The target was a DRBM domain-containing protein from Suillus.

Target sequence: MSRYTIALNNHYQSRRRLHAVTWAEVQSGPPHALSWTMTCKVEGEVISTATANQKGVAKEEAARIACERLGIN

Starting antibody Fv, numbered sequentially along each chain: VH: QVQLVQSGAEVKKPGASVKVSCKASGYDFTKKIIHWVRQAPGQGLEWMGETTPVLSSPTYNEKFKGKATMTRDTSTSTAYMELSSLRSEDTAVYYCTIEGGGGKGLEYWGQGTLVTVSS VL: DIVMTQTPLSLSVTPGQPASISCRSSQSLVDISGNSLLEWYLQKPGQSPKLLIYKASNRASGVPDRFSGSGSGTGFTLKISRVEAEDVGVYYCFQLYGETPTFGGGTKLEIK

The two are predicted to dock like this:
Amino acid sequence: MSRYTIALNNHYQSRRRLHAVTWAEVQSGPPHALSWTMTCKVEGEVISTATANQKGVAKEEAARIACERLGIN
Amino acid sequence: QVQLVQSGAEVKKPGASVKVSCKASGYDFTKKIIHWVRQAPGQGLEWMGETTPVLSSPTYNEKFKGKATMTRDTSTSTAYMELSSLRSEDTAVYYCTIEGGGGKGLEYWGQGTLVTVSS
Amino acid sequence: DIVMTQTPLSLSVTPGQPASISCRSSQSLVDISGNSLLEWYLQKPGQSPKLLIYKASNRASGVPDRFSGSGSGTGFTLKISRVEAEDVGVYYCFQLYGETPTFGGGTKLEIK
Repeated sequence: MSRYTIALNNHYQSRRRLHAVTWAEVQSGPPHALSWTMTCKVEGEVISTATANQKGVAKEEAARIACERLGIN
Repeated sequence: QVQLVQSGAEVKKPGASVKVSCKASGYDFTKKIIHWVRQAPGQGLEWMGETTPVLSSPTYNEKFKGKATMTRDTSTSTAYMELSSLRSEDTAVYYCTIEGGGGKGLEYWGQGTLVTVSS
Repeated sequence: DIVMTQTPLSLSVTPGQPASISCRSSQSLVDISGNSLLEWYLQKPGQSPKLLIYKASNRASGVPDRFSGSGSGTGFTLKISRVEAEDVGVYYCFQLYGETPTFGGGTKLEIK
């Protein structure tokens, strides 16, 4: 379920022991139709952004993109 | 077919600089972590640092901060490592290598570039 | 830095006989998923290093099944069940776990 988020964290937390992955989140839309935009940053640099109706789904998609761009896959 | 082809051997005097190139083919250069490893004559392997695609700053072995500068040129699929203020102890073979996905370590290696520093 | 200690420094093996190389790390190499992030490389004479084993026990693509890795945490072993002439070279263990990845000092394998 959190396959890419786990892979991303495992790569940076255990391997580098440096500044870890950080996240920014933006919620938008009315309460009955919330939209979540999750932004993945690594060492202060924006790596990926994704939007979905649930925060966990947006985070996992952003993590998937981040893993690809960071060469983790 | 993944290939890493490095620039040819160099002979330098102390105090000079050298820039080793590592041209990649057979994979998406923008999606792989590239490491640099050195081997002094008759000695073992020593990790020098890495560049991660999409990140602006390399990660260096502290021993080589200020000595090595690692860069990428995406338009030519080429990684570079520049060594400054060369000394005789910098004489070594320098390898570029690609980290495999899925935690597979240093999967593909260049042929190595011998840098000889002598007066 | 994590210190990687290999033993023996060298060994001389009759073809067809087994060989065993040890590597010990000064710190545990276990990640949060339970993998031991220990790799084995072979550098044949005049060649670049080649990956043999990753995550302590997984053979890399194209590596013969006479090579096996074992161990976890801080103690690791590379075994060759039947040494062949093509196995000559220097074997290195390597960790890509700590802040500074480090190699062991190497083990030279020769044919008797």

Nothing was measured experimentally; all structures and effects on binding are model predictions.

## Candidate 1

Light-chain p.Leu96Glu and p.Tyr97Phe, both in CDR-L3, gave lower predicted affinity than the starting design. Leu96 had rested against target Arg15, whereas Glu96 formed a salt bridge with it and a backbone hydrogen bond to target Ser14. Phe97 kept the tyrosine's contact with Ser14. Heavy-chain Thr59 gained a hydrogen bond to target Arg17, while light-chain Asp31 lost its bond to target Asn10. Arg15 already paired with heavy-chain Glu50 and Glu99, so another acid may have crowded the site with negative charge.

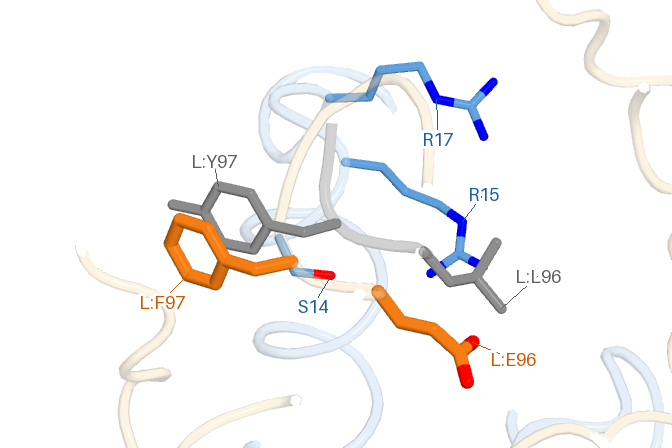
Light-chain p.Leu96Glu and p.Tyr97Phe with target Ser14, Arg15 and Arg17; old side chains are gray, new ones orange and target residues blue. These views use one predicted model apiece and draw its polar contacts as dashes; the description keeps to bonds found in a majority of the models.

## Candidate 2

With heavy-chain p.Thr52Ala in CDR-H2, predicted binding was weaker. Thr52 had leaned on Leu70 in a target helix, and the variant could not be placed reliably. Alanine may have been too small to maintain that contact or support the loop.

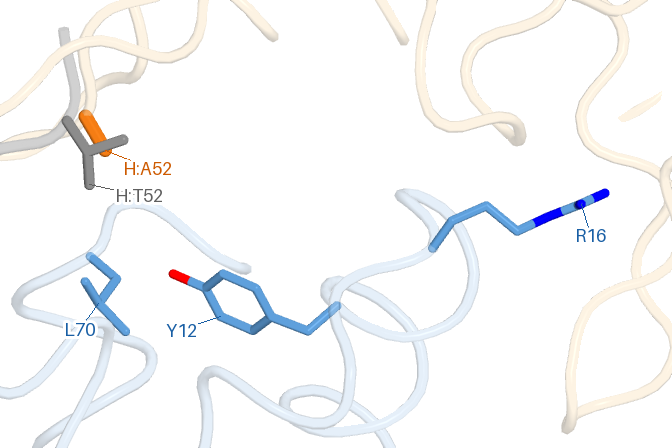
Heavy-chain p.Thr52Ala with target Tyr12, Arg16 and Leu70.

## Candidate 3

Heavy-chain p.Ile33Pro in CDR-H1 and p.Gly101Pro in CDR-H3 sent computed binding sharply down. Ile33 had only grazed target His11, Leu70 and Gly71, and Gly101 had brushed target Ile72 and Asn73. No dependable complex emerged. Proline restricts the backbone and removes its amide hydrogen, so either mutation might have distorted its loop.

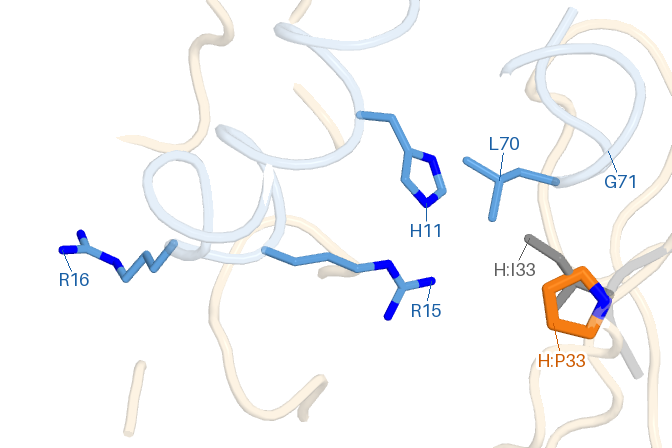
Heavy-chain p.Ile33Pro with target His11, Arg15, Arg16, Leu70 and Gly71.

## Candidate 4

Heavy-chain p.Val54Phe came with light-chain p.Asp31Asn, p.Ile32Phe and p.Tyr97Phe, and predicted affinity was higher. In CDR-H2, Phe54 kept valine's contacts with target Ile47 and Arg69 but no longer packed against Leu70. In CDR-L1, Asn31 gave up aspartate's hydrogen bond to target Asn10. Phe32 lay against target Gln13 and Leu18, where isoleucine had met Asn10 and Gln13, and added a backbone hydrogen bond to Gln13. Phe97 reached Gln13 as well as Ser14.

Broader aromatic cover around Gln13 may have helped, though no single mutation could be credited. All four were carried forward as the best design so far.

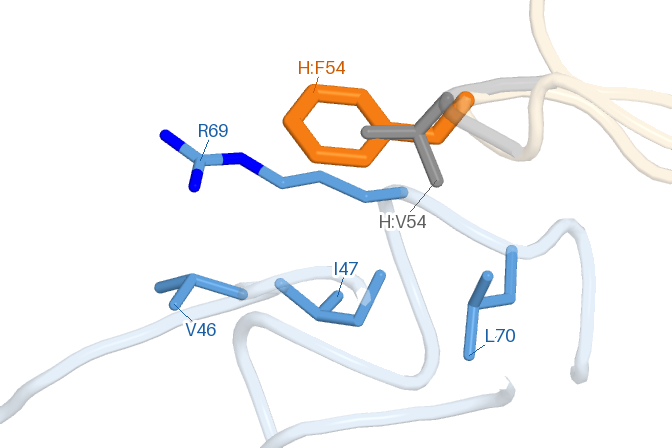
Heavy-chain p.Val54Phe with target Val46, Ile47, Arg69 and Leu70.

## Candidate 5

Heavy-chain p.Phe29Leu, p.Phe54Gly and p.Ser57Lys, together with light-chain p.Phe32Leu, were inferior by the score to the best design so far. Gly54 retained only faint contact with target Glu45, Ile47 and Arg69. Leu32 met target Asn9 and Gln13, losing the Leu18 contact and the backbone bond to Gln13. Position 29 had no stable target contact with either residue, and Lys57, like serine, just skimmed Glu45. Lost packing at positions 54 and 32 was a plausible cause.

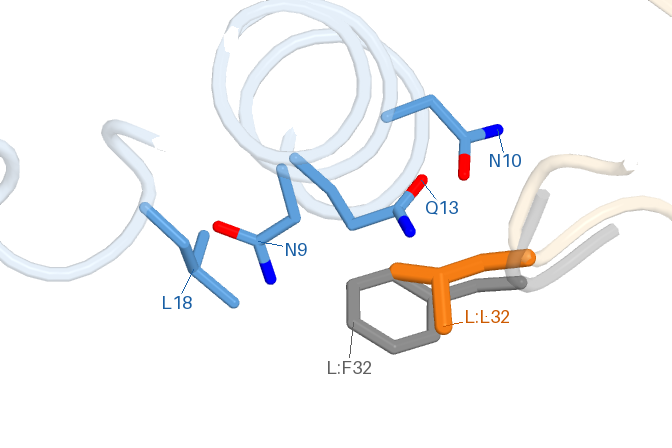
Light-chain p.Phe32Leu with target Asn9, Asn10, Gln13 and Leu18.

## Candidate 6

Heavy-chain p.Leu55Thr in CDR-H2 made predicted binding much weaker. Leu55 had nestled against target Val42 and Glu45 on the strands and Leu70 on the helix. Thr55 only grazed Glu45, Ile47 and Leu70, and neighboring heavy-chain Ser56 lost its hydrogen bonds to Glu45. A new backbone bond from light-chain Phe32 to target Asn10 did not compensate. This largely nonpolar patch appeared to need leucine's reach and hydrophobicity.

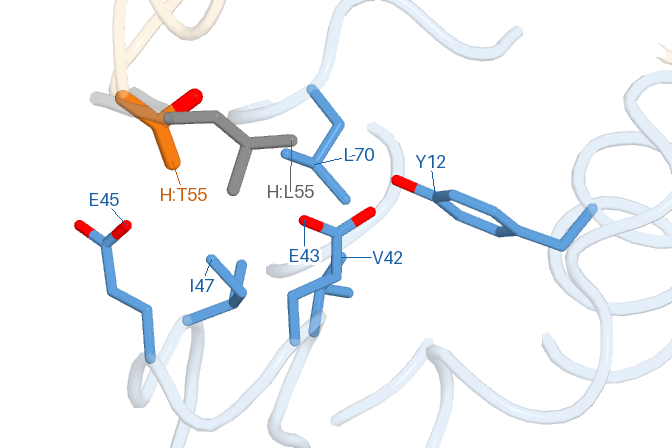
Heavy-chain p.Leu55Thr with target Tyr12, Val42, Glu43, Glu45, Ile47 and Leu70.

## Candidate 7

Heavy-chain p.Thr59Ile in CDR-H2 left predicted affinity about the same. Isoleucine settled against target Arg17, which threonine had scarcely reached. Arginine's aliphatic stem can accept nonpolar packing, but the contact brought no clear benefit, and the mutation was not kept.

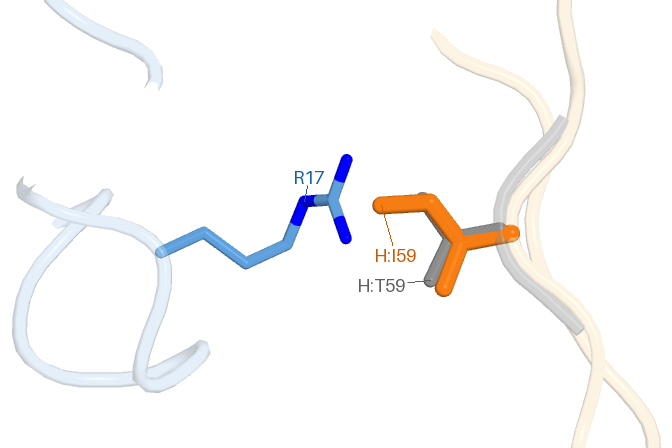
Heavy-chain p.Thr59Ile with target Arg17.

## Candidate 8

Computed binding went down with light-chain p.Gly98Tyr in CDR-L3. Gly98 had made a backbone-to-backbone hydrogen bond with Ser14 in a target loop. Tyr98 instead lay against target Arg16, and light-chain Gln27 lost its hydrogen bond to that arginine. Glycine's small size and flexibility probably allowed a close approach that the ring prevented.

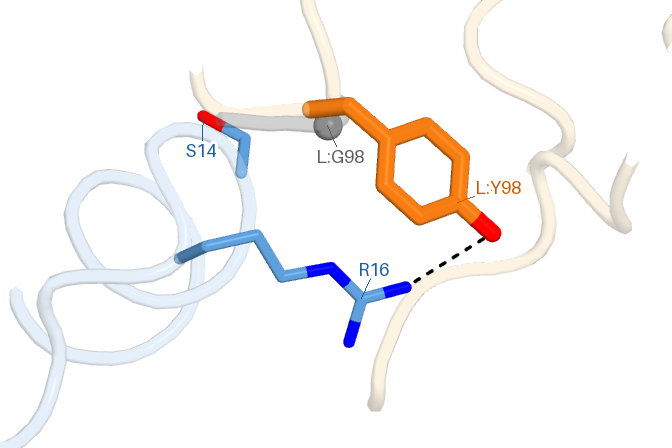
Light-chain p.Gly98Tyr with target Ser14 and Arg16.

## Candidate 9

Light-chain p.Leu37Asn in CDR-L1 gave stronger predicted binding, and this became the best design so far. Both side chains made only glancing contact with target Ser14, so the local contacts did not explain the gain. Elsewhere, heavy-chain Gly102 formed a backbone-to-backbone hydrogen bond with target Ile72. Light-chain Asn31 moved against target Asn10, and Phe32 gained a backbone bond to it. The smaller, polar residue may have let the loops settle differently.

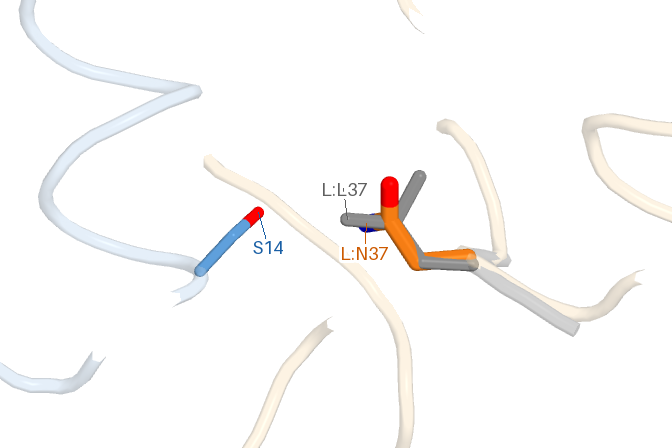
Light-chain p.Leu37Asn with target Ser14.

## Candidate 10

Heavy-chain p.Thr59Ile paired with light-chain p.Leu96Ala was superior by the score, and both entered the best design so far. Ile59 again rested on target Arg17. Ala96 exchanged leucine's packing against target Arg15 for a backbone hydrogen bond to it. Heavy-chain Glu50 now lay against Arg15, and heavy-chain Leu55 against target Glu45. Light-chain Asn31 and Phe32 lost their recent Asn10 contacts, and light-chain Gly98 lost its bond to Ser14.

Since p.Thr59Ile alone had been neutral on an earlier design, alanine was the likelier contributor, perhaps by making room around Arg15.

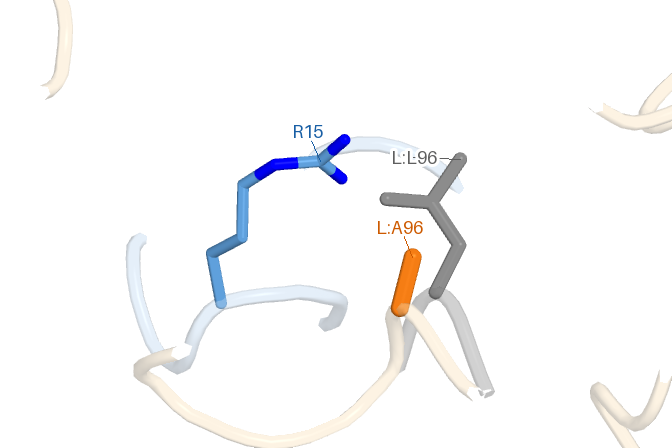
Light-chain p.Leu96Ala with target Arg15.

## Candidate 11

The reversion heavy-chain p.Phe54Val left computed binding essentially unchanged. Valine touched target Ile47 and Arg69 as phenylalanine had, while heavy-chain Lys31 and Ile33 gained packing against target Glu68 and Gly71, respectively. The ring seemed dispensable, suggesting that the gain in candidate 4 owed more to the light chain. Phe54 was retained.

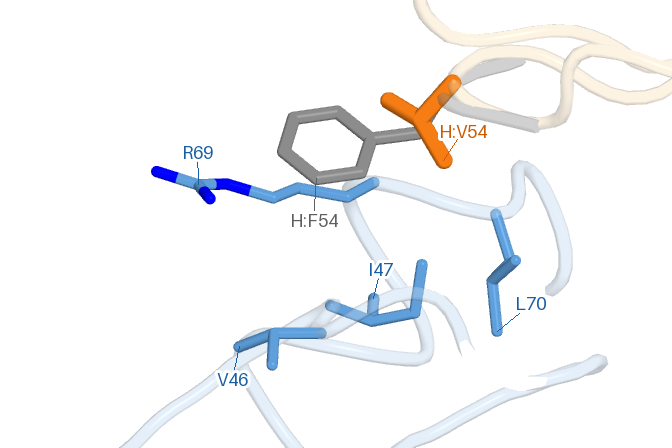
Heavy-chain p.Phe54Val with target Val46, Ile47, Arg69 and Leu70.

## Candidate 12

Predicted affinity was lower with light-chain p.Glu99Asp and p.Pro101Gly in CDR-L3. Asp99 preserved glutamate's contact with target Arg16, but Gly101 lost proline's slight touch on target Arg15. Farther away, the salt bridge between heavy-chain Lys31 and target Glu68 disappeared. Replacing proline with glycine may have loosened the loop, although the mutations were not tested separately.

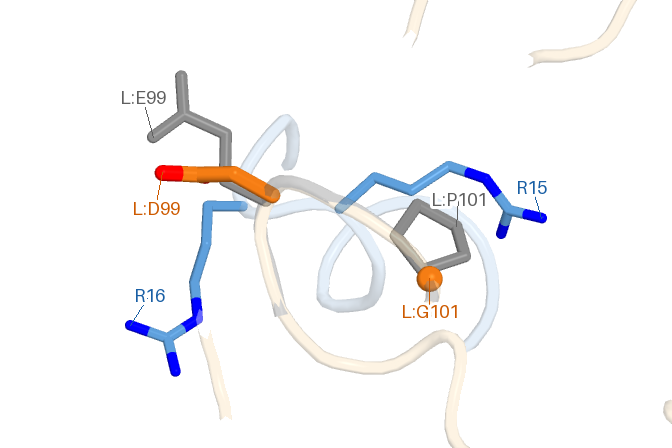
Light-chain p.Glu99Asp and p.Pro101Gly with target Arg15 and Arg16.

## Candidate 13

Heavy-chain p.Leu55Gln and p.Ser57Asp in CDR-H2 produced far weaker predicted binding. Leu55 had covered target Val42, Glu45 and Leu70, with Ser57 at the fringe of Glu45. The variant's placement was too uncertain to assign contacts. A polar amide would suit the leucine's patch poorly, and aspartate could repel Glu45; either might have contributed.

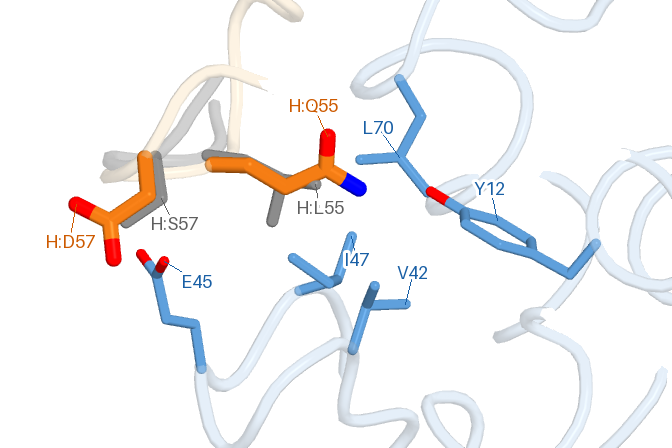
Heavy-chain p.Leu55Gln and p.Ser57Asp, laid onto the earlier design's pose, with target Tyr12, Val42, Glu45, Ile47 and Leu70.

## Candidate 14

Heavy-chain p.Ile59Trp was about level by the score and was not adopted. Tryptophan extended isoleucine's contact with target Arg17 to include Arg15. Light-chain Pro101 also closed in on Arg15, while heavy-chain Leu55 lost its packing against target Glu45. Aromatic rings often pair well with arginine, but this position seemed tolerant of size without rewarding it.

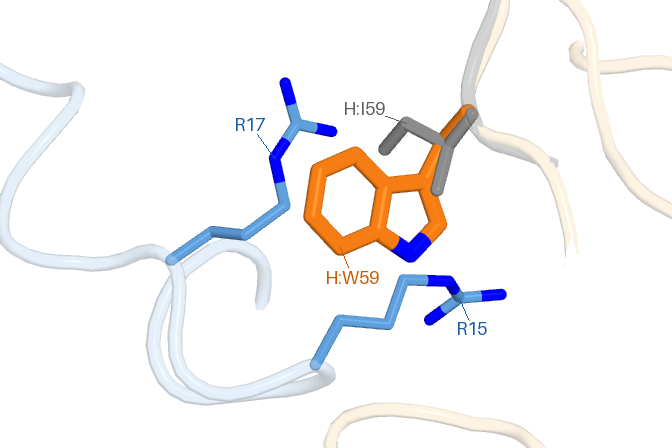
Heavy-chain p.Ile59Trp with target Arg15 and Arg17.

## Candidate 15

With heavy-chain p.Leu55Thr and light-chain p.Phe97Tyr, computed binding went down steeply. Leu55 had joined the target's Val42, Glu45 and Leu70, while Phe97 had lain against target Gln13 and Arg16 and bonded to the Arg15 backbone through its own. The model found no trustworthy arrangement for the variant. Threonine alone had been very costly in candidate 6, so the result said little about the restored tyrosine.

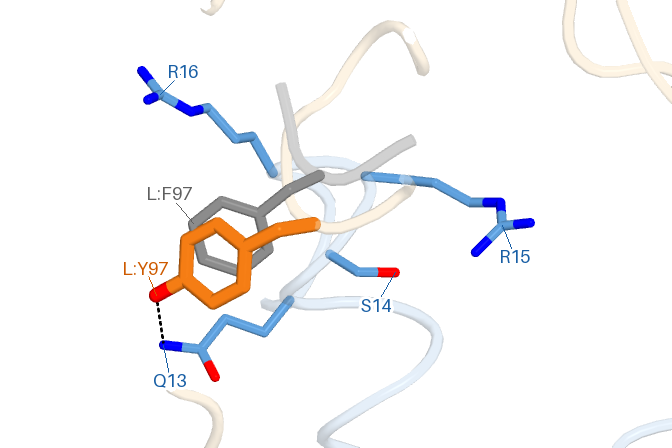
Light-chain p.Phe97Tyr with target Gln13, Ser14, Arg15 and Arg16.

## Candidate 16

Predicted affinity held roughly steady with heavy-chain p.Phe54Arg. Arginine lost the contact with target Ile47 but still lay along target Arg69, despite bringing like charges close. Heavy-chain Lys31 gained packing against target Glu68. The long aliphatic stem may have supplied enough contact, with solvent softening the repulsion. Phe54 stayed in place.

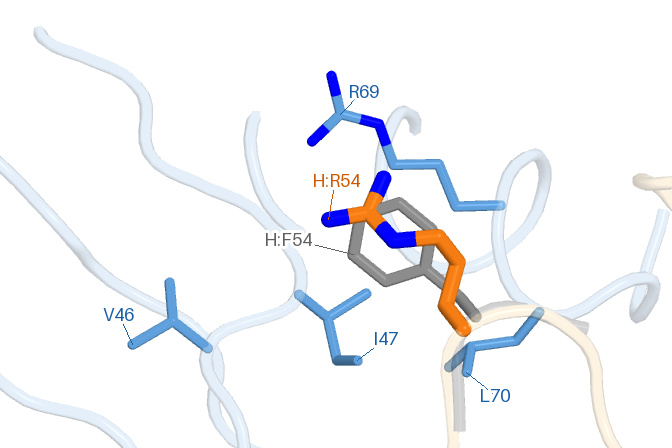
Heavy-chain p.Phe54Arg with target Val46, Ile47, Arg69 and Leu70.

## Candidate 17

Light-chain p.Phe32Ser and p.Ala96Asp were far inferior by the score. Ser32 kept the backbone bond to target Gln13 and added a side-chain hydrogen bond, but lost the ring's packing against Gln13 and Leu18. Asp96 replaced alanine's backbone bond to target Arg15 with a salt bridge. Light-chain Gly98 regained its bond to target Ser14, while heavy-chain Gly102 lost its bond to target Ile72. The new polar contacts apparently could not offset the lost packing, the extra acid near Arg15, or both.

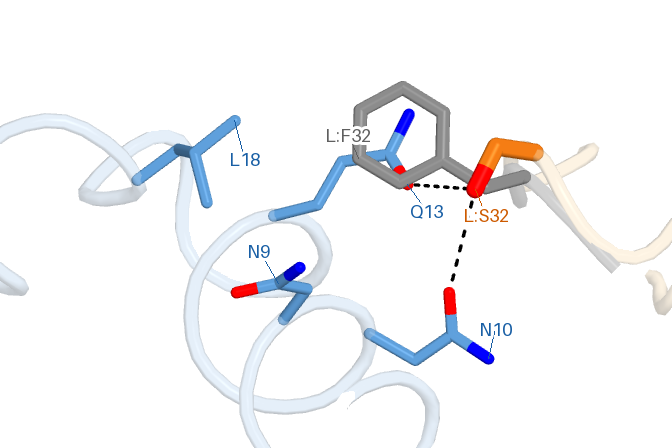
Light-chain p.Phe32Ser with target Asn9, Asn10, Gln13 and Leu18.

## Candidate 18

Heavy-chain p.Phe54Trp and p.Gly102Arg, with light-chain p.Val30Ile and p.Ser33Gly, gave much lower predicted affinity. Phe54 had contacted target Ile47 and Arg69, and Gly102 had bonded to the backbone of target Ile72. Val30 had brushed target Gln13, and Ser33 had hydrogen-bonded to target Asn10. The resulting complex was too uncertain to interpret. Bulk at position 102 or loss of the serine hydroxyl could have mattered, but no cause was isolated.

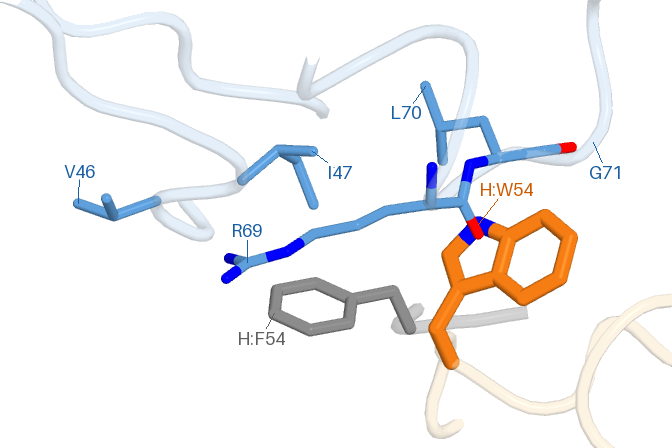
Heavy-chain p.Phe54Trp with target Val46, Ile47, Arg69, Leu70 and Gly71.

## Final design

Candidate 10 was the best overall, with a confidently modelled interface and far stronger predicted binding than the start. It carried heavy-chain p.Val54Phe and p.Thr59Ile, and light-chain p.Asp31Asn, p.Ile32Phe, p.Leu37Asn, p.Leu96Ala and p.Tyr97Phe.

Final sequence: VH: QVQLVQSGAEVKKPGASVKVSCKASGYDFTKKIIHWVRQAPGQGLEWMGETTPFLSSPIYNEKFKGKATMTRDTSTSTAYMELSSLRSEDTAVYYCTIEGGGGKGLEYWGQGTLVTVSS VL: DIVMTQTPLSLSVTPGQPASISCRSSQSLVNFSGNSNLEWYLQKPGQSPKLLIYKASNRASGVPDRFSGSGSGTGFTLKISRVEAEDVGVYYCFQAFGETPTFGGGTKLEIK

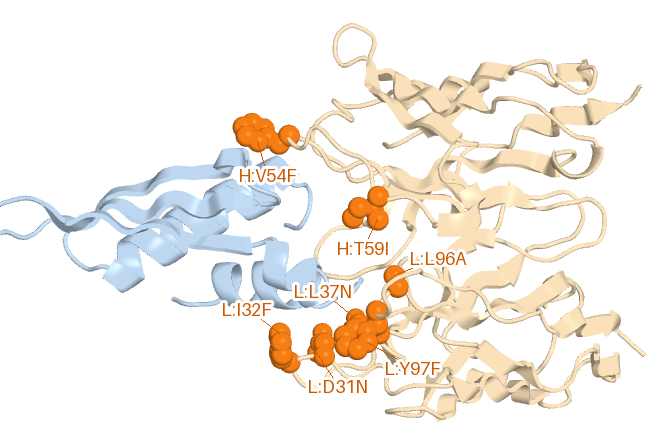
The whole final complex, with the target pale blue, the binder pale orange and side chains that differ from the start as orange spheres.

## What the predictions favor

The clearest preference was for hydrophobic heavy-chain Leu55 against target Val42, Glu45 and Leu70. Heavy-chain Thr52 and Pro53 also covered Leu70, while Ser56 hydrogen-bonded to Glu45. Heavy-chain position 54 accepted valine, phenylalanine or arginine, and position 59 accepted threonine, isoleucine or tryptophan.

Target Arg15 formed salt bridges with heavy-chain Glu50 and Glu99, and target Glu68 with heavy-chain Lys31. Around the target's Ser14–Arg16 loop, the predictions favored small light-chain Ala96 and Gly98 making backbone hydrogen bonds. The better designs also placed light-chain Phe32 over target Gln13 and Leu18, and light-chain Phe97 against Gln13, though neither ring was tested alone. Light-chain Asn37 helped, apparently indirectly, and light-chain Ser33 and heavy-chain Gly102 supplied hydrogen bonds to target Asn10 and Ile72, respectively.

The predictions argued against a shorter or polar residue at heavy-chain 55, alanine at heavy-chain 52 and a bulky ring at light-chain 98. Evidence from combined mutations also cautioned against acids at light-chain 96, smaller residues at light-chain 32 and new prolines in the heavy-chain loops.